# Redesigning a Minibinder Against a Bacterial Guanylate Kinase

The target was guanylate kinase from Lactobacillaceae, an enzyme that uses ATP to phosphorylate GMP. The chain modelled may be a single domain of it.

Target sequence: MDAKKLIVITGPSGSGKTSLRDYVIDKYHAAKVITHTTRAPRDGEQNGIDYYFENNESFNQLHLLEHVEYSHAKYGSSMEGINEAWNKNDLAIIVLDTLGAATYKEKLGDQAIVLFVQVNDPVILRERMIKRGDDIERVNQRICSNEYKRDIEIPDNLKDVSTIIENNDWQKAQKQVDELIKTI

The site was rich in positive charge. Lys17 sat beside a glycine-rich loop (Gly14, Gly16), Arg21 and Lys32 lay nearby, Arg39 and Arg42 flanked one edge, and Arg128, Arg132 and Arg142 lined another. Between them were the aromatic residues Tyr51, Tyr70 and Tyr75, and a few acids, including Glu66 and Asp97.

The binder was a 70-residue minibinder with four helices.

Starting binder sequence: MEFDPDEFRELASFGQRNGFSDEEIEVFFDYLAERGITSEEQLEANASDIYELIALFEEVARQYDLALAR

Co-folded model of the target and the binder:
């Protein structure tokens, strides 16, 4: 049984993934996995805090788990970054898209604890959209559409390997994560 | 103020998977920065689902193309 665990938070846009990550960091002192980039640091960015700033040679030597190339710069997460996080705390944490989360589960097995965060209560979704000022008729049509429902559903490759966190109520979502961490 | 690195990578990957060029994605991030949108939560106030987000990418790309044509 490996004591080192990585919480992988994923889910649709707007589900509260980063807020949940920050909650776990604040309460459990989870070590955030620092990711890598080949772009130059901007004012106020610090190596080892915002990113590990790499050149092309050092980036290519990384054992990447996922990456994107964008505007002539590379961005990615690595086993090296995960191990640096695990040097700080046995519990590490990262936010990924669903493809990245599936890759992490495949590569890390039981060390990866995948949390799929969603808001699936149509009353809550409607209230948020109306509060934002959206047209009530468009909101109702959107929430009932098959395409919208498909887009917020957990992908098949994560269904059997993820814990669903329902962020319909923030305090209940926190409690659900607290109970999960007790079992790790 | 910058997007959180995790959110940035997710959003950039989203743009790529939905057929937007690197330039279109860069312009999109510039558009967000100009409006003080630097988080997923703030972005949701402007585009609450996948279809609205794609439409925003398209509108921003169109505005950029119009600016270049001048």
């Amino acid at each position: 049984m490996d004591a080192k665990k990585l919480i992988v938070i994923t889910g649709p846009s707007g589900s509260g993934k980063t807020s949940l990550r920050d909650y776990v960091i604040d309460k459990y002192h989870a070590a955030k996995v620092i990711t890598h980039t080949t772009r130059a640091p901007r004012d106020g960015e610090q190596n080892g805090i915002d990113y590990y700033f790499e050149n092309n040679e050092s980036f290519n030597q990384l054992h990447l788990l996922e990456h994107v190339e964008y505007s002539h710069a590379k961005y990615g997460s690595s086993m090296e970054g995960i191990n640096e996080a695990w040097n700080k705390n046995d519990l590490a944490i990262i936010v990924l898209d669903t493809l990245g989360a599936a890759t992490y589960k495949e590569k890390l097995g039981d060390q990866a604890i995948v949390l799929f965060v969603q808001v699936n209560d149509p009353v809550i979704l409607r209230e948020r959209m109306i509060k934002r000022g959206d047209d009530i008729e468009r909101v109702n049509q959107r929430i009932c559409s098959n395409e919208y429902k498909r887009d917020i559903e957990i992908p098949d490759n994560l269904k059997d390997v993820s814990t669903i966190i329902e962020n319909n109520d923030w305090q209940k979502a926190q409690k659900q994560v607290d109970e999960l961490i007790k079992t790790i | 103020m910058e997007f959180d690195p995790d959110e940035f990578r997710e959003l950039a990957s989203f743009g790529q998977r939905n057929g937007f060029s690197d330039e279109e994605i860069e312009v999109f991030f510039d558009y967000l920065a100009e409006r003080g949108i630097t988080s997923e939560e703030q972005l949701e106030a402007n585009a609450s689902d996948i279809y609205e987000l794609i439409a925003l990418f398209e509108e921003v790309a169109r505005q950029y193309d119009l600016a270049l044509a001048r």

Every pose and every change in binding described here is a model's prediction, not a laboratory observation. Each variant was built from the running best and replaced it only if it ranked higher.

## Trial 1: Positions 26 and 51

This variant changed glutamate 26 to glutamine and tyrosine 51 to leucine. On helix 2 of the binder, Glu26 lay against the target's Tyr70, bonded to it through its backbone, and hydrogen-bonded to Ser71. On helix 4, Tyr51 contacted the target's Glu147, with a hydrogen bond.

The variant was less likely to bind, by the model, and the starting design remained the running best. The predicted pose was too uncertain to read new contacts from. Leucine cannot form the hydrogen bond that tyrosine made, which may have contributed, but the two substitutions were not separated.

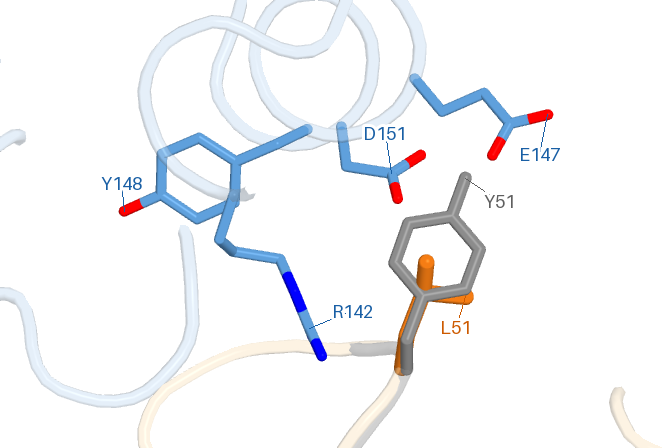
Tyrosine 51 to leucine, laid onto the starting design's pose, with the old side chain gray, the new one orange and target residues Arg142, Glu147, Tyr148 and Asp151 blue. Only one of the repeated predictions is pictured each time, with dashes for its possible hydrogen bonds; the discussion ignores those that don't recur across predictions.

## Trial 2: Positions 4, 10 and 49

Here aspartate 4 became glutamine, glutamate 10 became glutamine, and aspartate 49 became glutamate. Asp4, in the loop before helix 1, formed salt bridges with the target's Arg21 and Lys32. Glu10, on helix 1, paired with Lys17 and rested on Asp97. Asp49, in the loop before helix 4, paired with Arg142 and touched Tyr148.

By the model, this variant too scored below the running best, which stood. No dependable pose emerged. Two of the substitutions removed negative charge facing basic target residues, a plausible reason for the predicted loss, though none was tested alone.

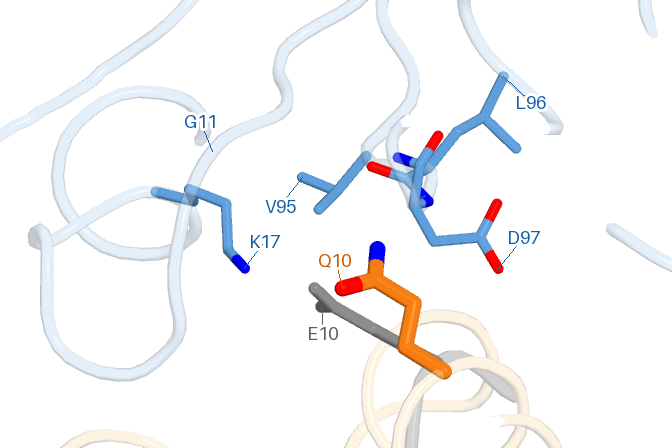
Glutamate 10 to glutamine, laid onto the earlier design's pose, near target residues Lys17, Leu96 and Asp97.

## Trial 3: Positions 10, 12 and 40

Three substitutions were combined: glutamate 10 to leucine, alanine 12 to isoleucine, and glutamate 40 to isoleucine. Glu10 still paired with the target's Lys17 and lay on Asp97. Ala12, also on helix 1, had no lasting target contact. Glu40, on helix 3, hydrogen-bonded to the backbone of Gly14 and paired with Lys17.

The model rated this variant far more likely to bind, and all three substitutions were carried forward. Leu10 now rested on the target's Leu96 and Asp97, and Ile12 on Val68 and Tyr70. Ile40 found no stable partner. The added nonpolar contact on helix 1 probably helped, but the trial could not divide the credit.

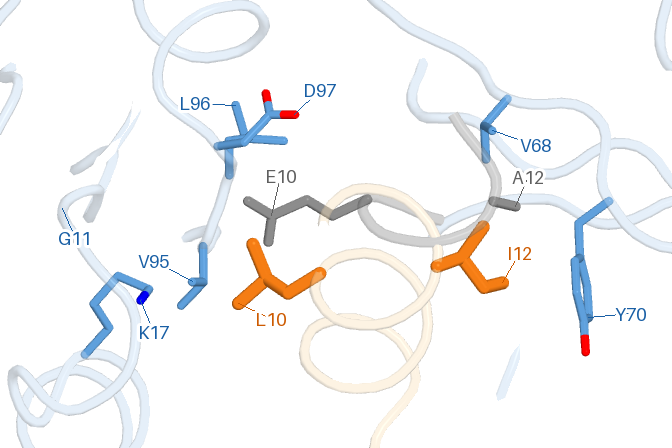
Glutamate 10 to leucine and alanine 12 to isoleucine, near target residues Lys17, Val68, Tyr70, Leu96 and Asp97.

## Trial 4: Positions 20 and 22

Next came phenylalanine 20 to histidine and aspartate 22 to phenylalanine. Phe20, in the loop between helices 1 and 2, lay against the target's Arg142. Asp22, at the start of helix 2, touched Tyr70 and hydrogen-bonded to the backbone of Ser71.

This variant ranked far below the running best in predicted binding and was set aside. His20 lost its target contact. Phe22 stayed on Tyr70, but its side chain could not replace the aspartate's hydrogen bond to Ser71, a likely part of the cost. Bonds from Gln16 and Glu26 also disappeared.

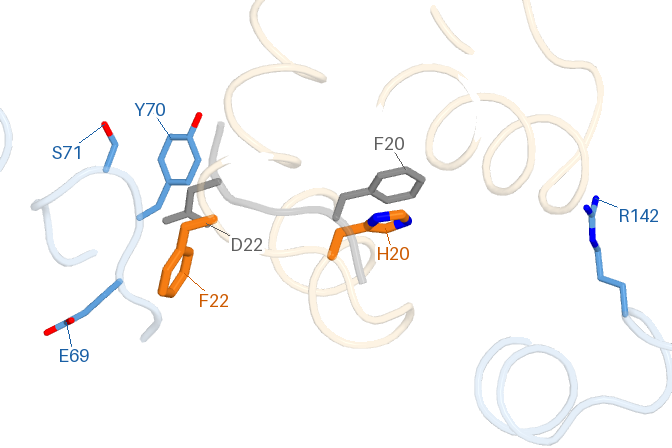
Aspartate 22 to phenylalanine and phenylalanine 20 to histidine, with target residues Glu69, Tyr70, Ser71 and Arg142.

## Trial 5: Positions 13 and 16

Two helix 1 residues changed together: serine 13 to phenylalanine and glutamine 16 to asparagine. Ser13 only grazed the target's Asp97, while Gln16 hydrogen-bonded to the backbone of Glu69.

Predicted binding fell sharply, and the running best was kept. The model gave no trustworthy placement, so the new contacts are unknown. Asparagine is shorter than glutamine and may not have reached Glu69, while phenylalanine added bulk beside a charged residue; either could have mattered.

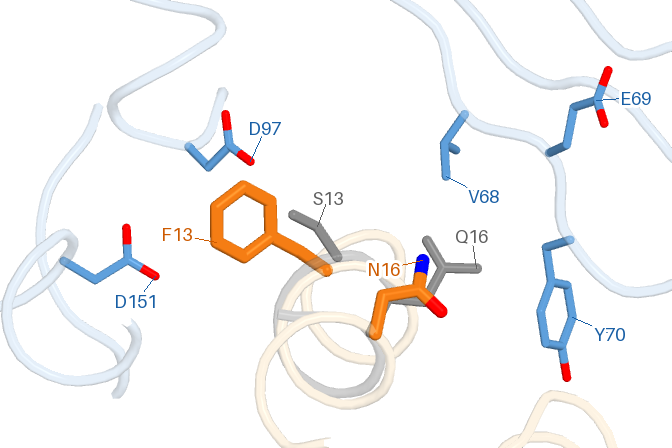
Serine 13 to phenylalanine and glutamine 16 to asparagine, laid onto the earlier design's pose, near target residues Glu69, Tyr70 and Asp97.

## Trial 6: Position 26

Glutamate 26 to glutamine returned, this time alone. In the running best, Glu26 still lay against the target's Tyr70, bonded to it through its backbone, and hydrogen-bonded to Ser71.

The prediction was essentially unchanged, so the running best stayed in place. Gln26 kept the backbone bond and gained a side-chain hydrogen bond to Tyr70 while losing the one to Ser71. One polar contact apparently stood in for another, suggesting that negative charge is not essential here. It also hints that leucine 51 did more of the harm in Trial 1, although the backgrounds differed.

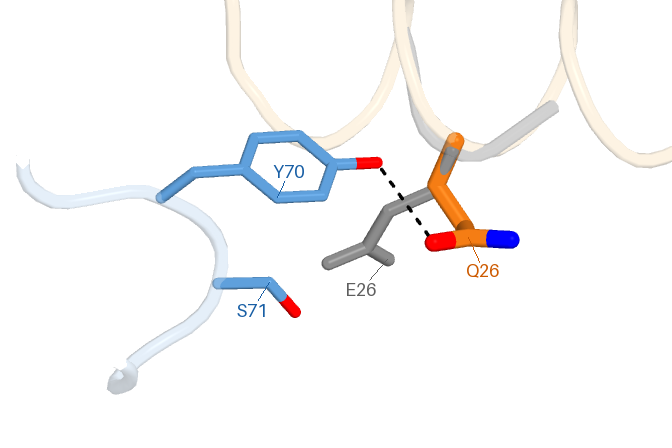
Glutamate 26 to glutamine, with target residues Tyr70 and Ser71.

## Trial 7: Positions 2 and 8

This variant carried glutamate 2 to proline and phenylalanine 8 to glutamate. Glu2, near the binder's start, paired with the target's Arg42 but sat close to the like-charged Glu45. Phe8, on helix 1, rested on Tyr70 and Tyr75.

By the model, the variant was more likely to bind, and both substitutions entered the running best. Pro2 settled against the target's Gly44 and Glu45. Glu8 formed salt bridges with Arg39 and Arg42 and a hydrogen bond with Tyr51, despite Glu45 nearby. Placing an acid between two arginines is a sensible explanation, but proline 2 may have contributed.

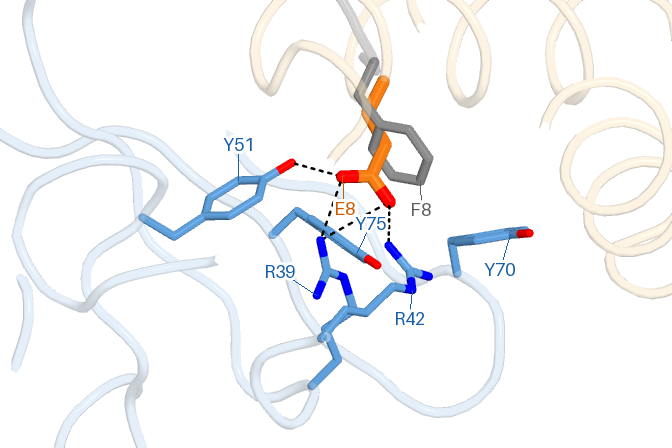
Phenylalanine 8 to glutamate, near target residues Arg39, Arg42, Tyr51, Tyr70 and Tyr75.

## Trial 8: Positions 6 and 22

Aspartate 6 became isoleucine and aspartate 22 became leucine. Asp6, on helix 1, paired with the target's Arg21 and lay on Val95. Asp22 touched Tyr70 and Ser71 and hydrogen-bonded to the latter's backbone.

The model placed this variant far below the running best, which was retained, and it offered no reliable pose. Both replacements exchanged a charged, hydrogen-bonding side chain for a purely nonpolar one. Losing the Arg21 salt bridge and the Ser71 bond would fit the large predicted drop, without showing which mattered more.

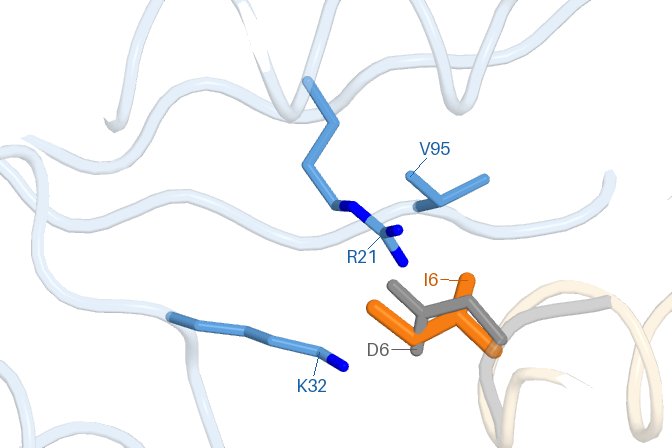
Aspartate 6 to isoleucine, laid onto the earlier design's pose, with target residues Arg21, Lys32 and Val95.

## Trial 9: Position 40

A single substitution, isoleucine 40 to glutamate, restored the starting residue on helix 3. Ile40 had held no stable contact with the target.

The variant scored above the running best in predicted binding and took its place. Glu40 formed a salt bridge with the target's Lys17, hydrogen-bonded to Thr18 and to the backbone of Gly16, Lys17 and Thr18, and lay against all three. An acid beside a lysine suits the charge of this spot. Since this was the only change, the predicted gain belongs to it, and isoleucine 40 was unlikely to have driven the improvement in Trial 3.

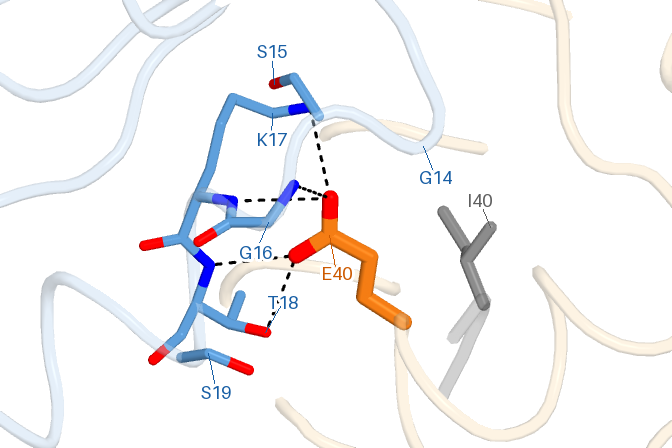
Isoleucine 40 to glutamate, with target residues Gly14, Ser15, Gly16, Lys17, Thr18 and Ser19.

## Trial 10: Positions 8, 22 and 44

Glutamate 8 was changed to threonine, aspartate 22 to serine, and glutamate 44 to tyrosine. Glu8 held the target's Arg39 and Arg42. Asp22 bonded to the backbone of Ser71. Glu44, on helix 3, paired with Arg128.

This variant was less likely to bind, by the model, and was not adopted. Thr8 merely brushed Tyr51 and Tyr75, Ser22 kept only Tyr70, and Tyr44 moved onto Ser13 and Gly14. Two acids facing arginines had been replaced by neutral residues, so lost charge pairing is a reasonable inference for the combined result.

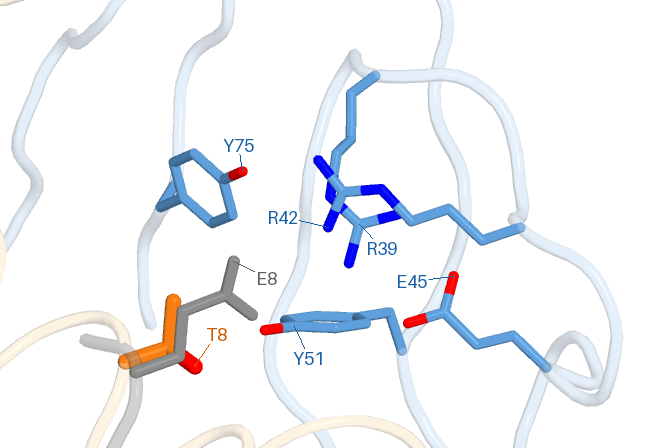
Glutamate 8 to threonine, near target residues Arg39, Arg42, Glu45, Tyr51 and Tyr75.

## Trial 11: Positions 6 and 48

Aspartate 6 became tyrosine and serine 48 became proline. Asp6 paired with the target's Arg21 and rested on Val95, while Ser48, in the loop after helix 3, hydrogen-bonded to Arg132.

Predicted binding dropped by a large margin, leaving the running best as it was. The whole pose shifted. Tyr6 reached the backbone of Val33 and lay against Thr35, Ile94 and Val95, while Pro48 touched Arg132 without a hydrogen bond. The new contacts evidently did not compensate, perhaps because neither replacement could restore the lost polar pairing.

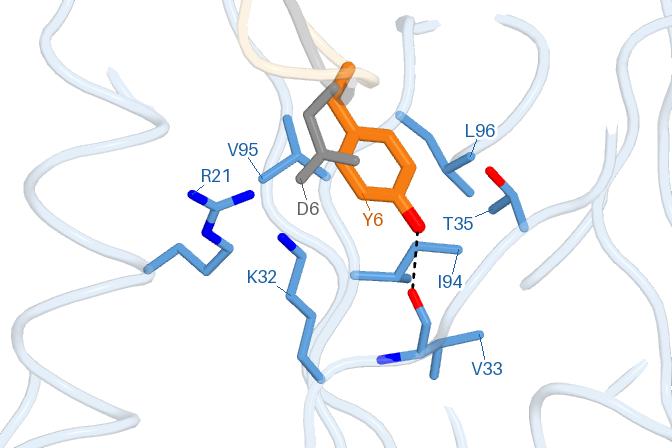
Aspartate 6 to tyrosine, in the variant that also carried proline 48, near target residues Arg21, Val33, Thr35, Ile94 and Val95.

## Trial 12: Position 6

Aspartate 6 to tyrosine was then tried by itself, against the same salt bridge with the target's Arg21 and the same contact with Val95.

Once more the variant ranked far below the running best in the model's estimate, and it was dropped. The pose shifted again, with Tyr6 now against Lys32. Asp4 lost its salt bridge with Arg21, and Glu40 lost its bond to the backbone of Gly16. Tyrosine at position 6 was therefore enough for a large predicted loss, probably because it is bulky and lacks aspartate's negative charge.

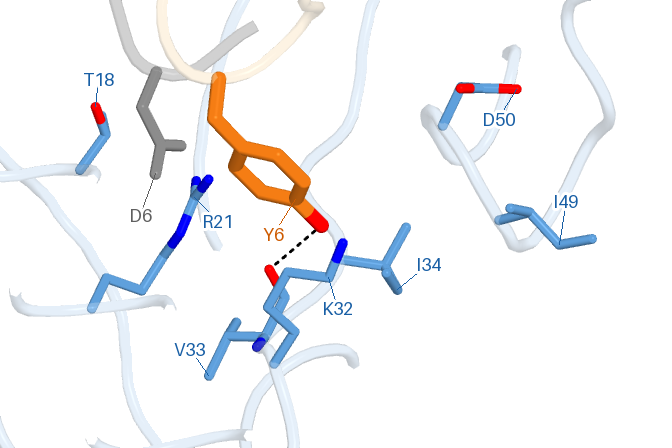
Aspartate 6 to tyrosine as a single substitution, with target residues Arg21, Lys32, Val33 and Asp50.

## Trial 13: Positions 8 and 46

The next pair was glutamate 8 to proline and asparagine 46 to valine. Glu8 bridged to the target's Arg39 and Arg42 and hydrogen-bonded to Tyr51. Asn46, on helix 3, made only slight contact with Arg132.

The model judged this variant far less likely to bind, so neither substitution was kept. Pro8 just touched Tyr51, and Val46 had no stable contact. Proline has no charge to offer the two arginines, which probably explains part of the drop; valine's share remains open.

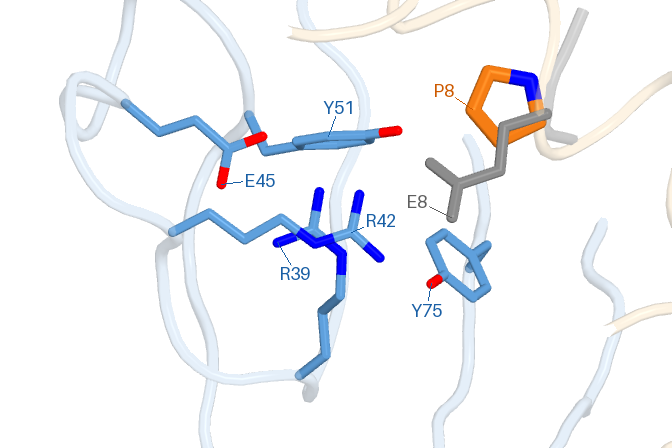
Glutamate 8 to proline, near target residues Arg39, Arg42, Glu45, Tyr51 and Tyr75.

## Trial 14: Positions 8 and 40

Glutamate 8 was replaced by arginine and glutamate 40 by aspartate. Glu8 held the target's Arg39 and Arg42, and Glu40 held Lys17, Thr18 and the neighbouring loop.

This combination fell far short of the running best in predicted binding and went no further. Arg8 sat near two arginines of like charge. Asp40 kept its negative charge but only skimmed the loop from Gly14 to Thr18, consistent with its shorter side chain. Repulsion at one position and lost reach at the other could both have contributed.

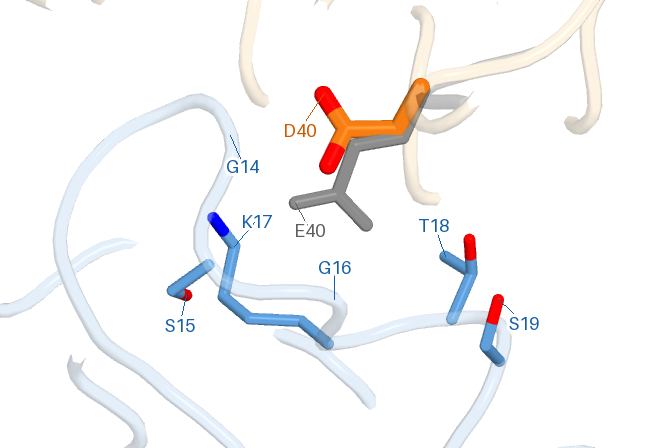
Glutamate 40 to aspartate, with target residues Gly14, Ser15, Gly16, Lys17, Thr18 and Ser19.

## Trial 15: Positions 4 and 52

This variant combined aspartate 4 to tyrosine with glutamate 52 to aspartate. Asp4 paired with the target's Arg21. Glu52, on helix 4, bridged to Arg132 and Arg142, although Asp134 was close by.

It scored below the running best in the model's ranking, and the design was left unchanged. Tyr4 had no lasting contact. Asp52 kept Arg132 but let go of Arg142, as a shorter acid might. The lost salt bridges at both positions offer a modest explanation, with the shares unresolved.

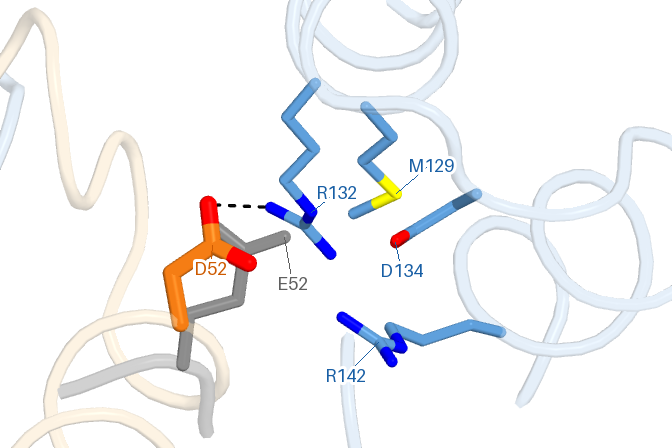
Glutamate 52 to aspartate, with target residues Met129, Arg132, Asp134 and Arg142.

## Trial 16: Positions 25, 44 and 52

Three larger aromatic side chains came in: isoleucine 25 to tyrosine, glutamate 44 to tyrosine, and glutamate 52 to tryptophan. Ile25, on helix 2, lay on the target's Tyr70. Glu44 paired with Arg128, and Glu52 with Arg132 and Arg142.

Predicted binding was far worse, and the running best held. Tyr25 stayed on Tyr70, Tyr44 moved to Gly14, and Trp52 touched nothing consistently. Removing two acids from an arginine-rich edge is the likeliest common thread, though the effect of tyrosine 25 was not isolated.

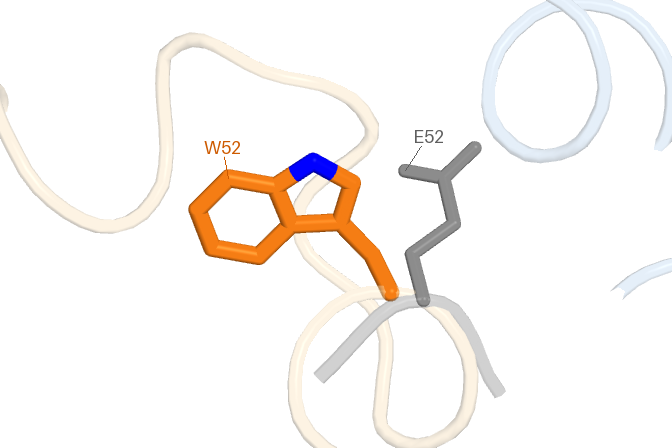
Glutamate 52 to tryptophan, with the old binder laid onto the new pose and no target residue close enough to be drawn.

## Trial 17: Position 10

Leucine 10 to arginine was tested alone. Leu10 rested on the target's Leu96 and Asp97.

The variant was much less likely to bind, by the model, and was rejected. Arg10 lay along Lys17, Val95 and Leu96, bringing its positive charge close to that of Lys17. Repulsion there is a plausible cause. Glu44 also lost its salt bridge with Arg128. With no other substitution present, the large predicted drop can be assigned to arginine 10.

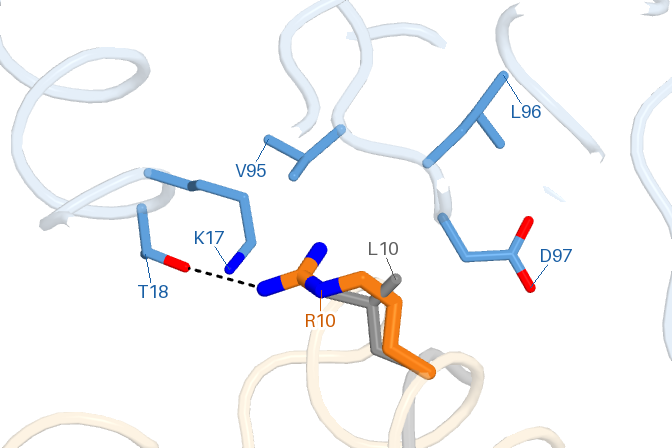
Leucine 10 to arginine, with target residues Lys17, Thr18, Val95, Leu96 and Asp97.

## Trial 18: Positions 29, 49 and 50

The variant joined phenylalanine 29 to tyrosine, aspartate 49 to asparagine, and isoleucine 50 to tyrosine. Phe29, on helix 2, lay on the target's Tyr70. Asp49 rested against Tyr148, and Ile50, on helix 4, against Asp151.

The model ranked it far below the running best, which was not replaced. Tyr29 barely met Tyr70. Asn49 gained a hydrogen bond to Tyr148 and touched Pro12 and Ile152, while Tyr50 moved onto Pro12 and Phe116. These contacts do not account for so large a predicted loss.

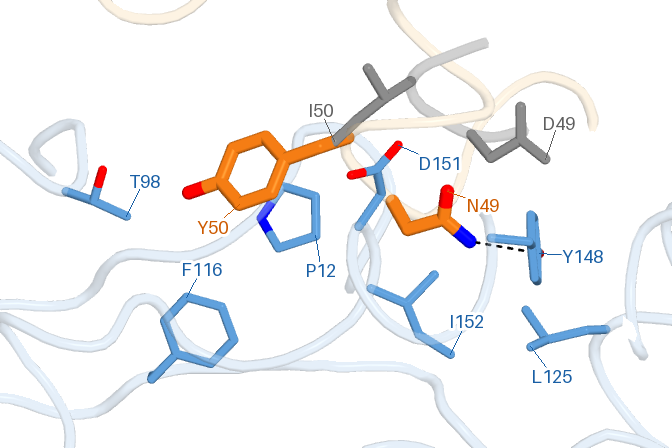
Aspartate 49 to asparagine and isoleucine 50 to tyrosine, near target residues Pro12, Phe116, Tyr148, Asp151 and Ile152.

## The final design

The overall best was the variant from Trial 9. It differed from the starting design by proline 2, glutamate 8, leucine 10 and isoleucine 12, and it retained the original glutamate 40. The model rated it far more likely to bind than the start, with a confident pose. Whether it binds in reality is unknown.

Final binder sequence: MPFDPDEERLLISFGQRNGFSDEEIEVFFDYLAERGITSEEQLEANASDIYELIALFEEVARQYDLALAR

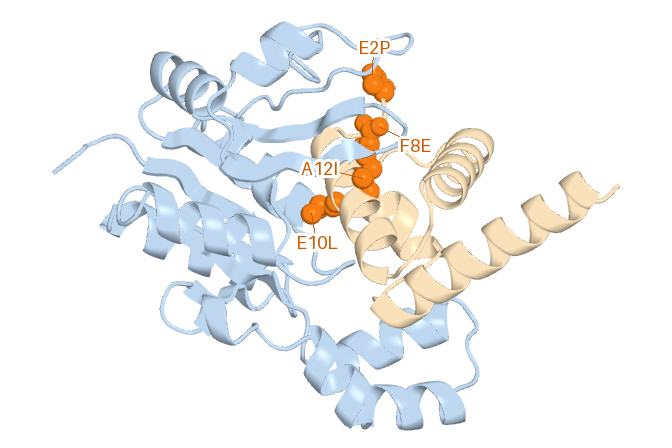
The whole final complex, with the target pale blue, the binder pale orange and the side chains that differ from the start shown as orange spheres.

## What this target wants from a binder

The predictions favor acids placed against the target's basic residues. The clearest cases are position 40, where glutamate beat isoleucine on its own beside Lys17 and Thr18, and position 6, where replacing aspartate with tyrosine alone was costly near Arg21. At position 40 the longer acid also seems preferable, since aspartate lost contact, though it was tried alongside arginine 8.

Glutamate is favored at position 8, facing Arg39 and Arg42. Threonine, proline and arginine all ranked lower there, but always with a companion substitution. The same caution applies to keeping acids at positions 4, 44 and 52, near Arg21, Arg128, and Arg132 with Arg142.

Position 10 favors a nonpolar side chain against Leu96. Leucine arrived in a much improved combination, and arginine alone undid much of the predicted benefit. Isoleucine 12, against Tyr70 and Tyr75, and proline 2, beside Gly44 and Glu45, belong to the best design, but their separate value is untested.

Around Tyr70 and Ser71, the predictions favor keeping aspartate 22, whose replacements all ranked lower in combinations, while position 26 tolerates either glutamate or glutamine. What to avoid is positive charge near Lys17 or the arginines, and a bulky aromatic at position 6. New contacts alone are also a poor guide: several variants gained them and still ranked lower.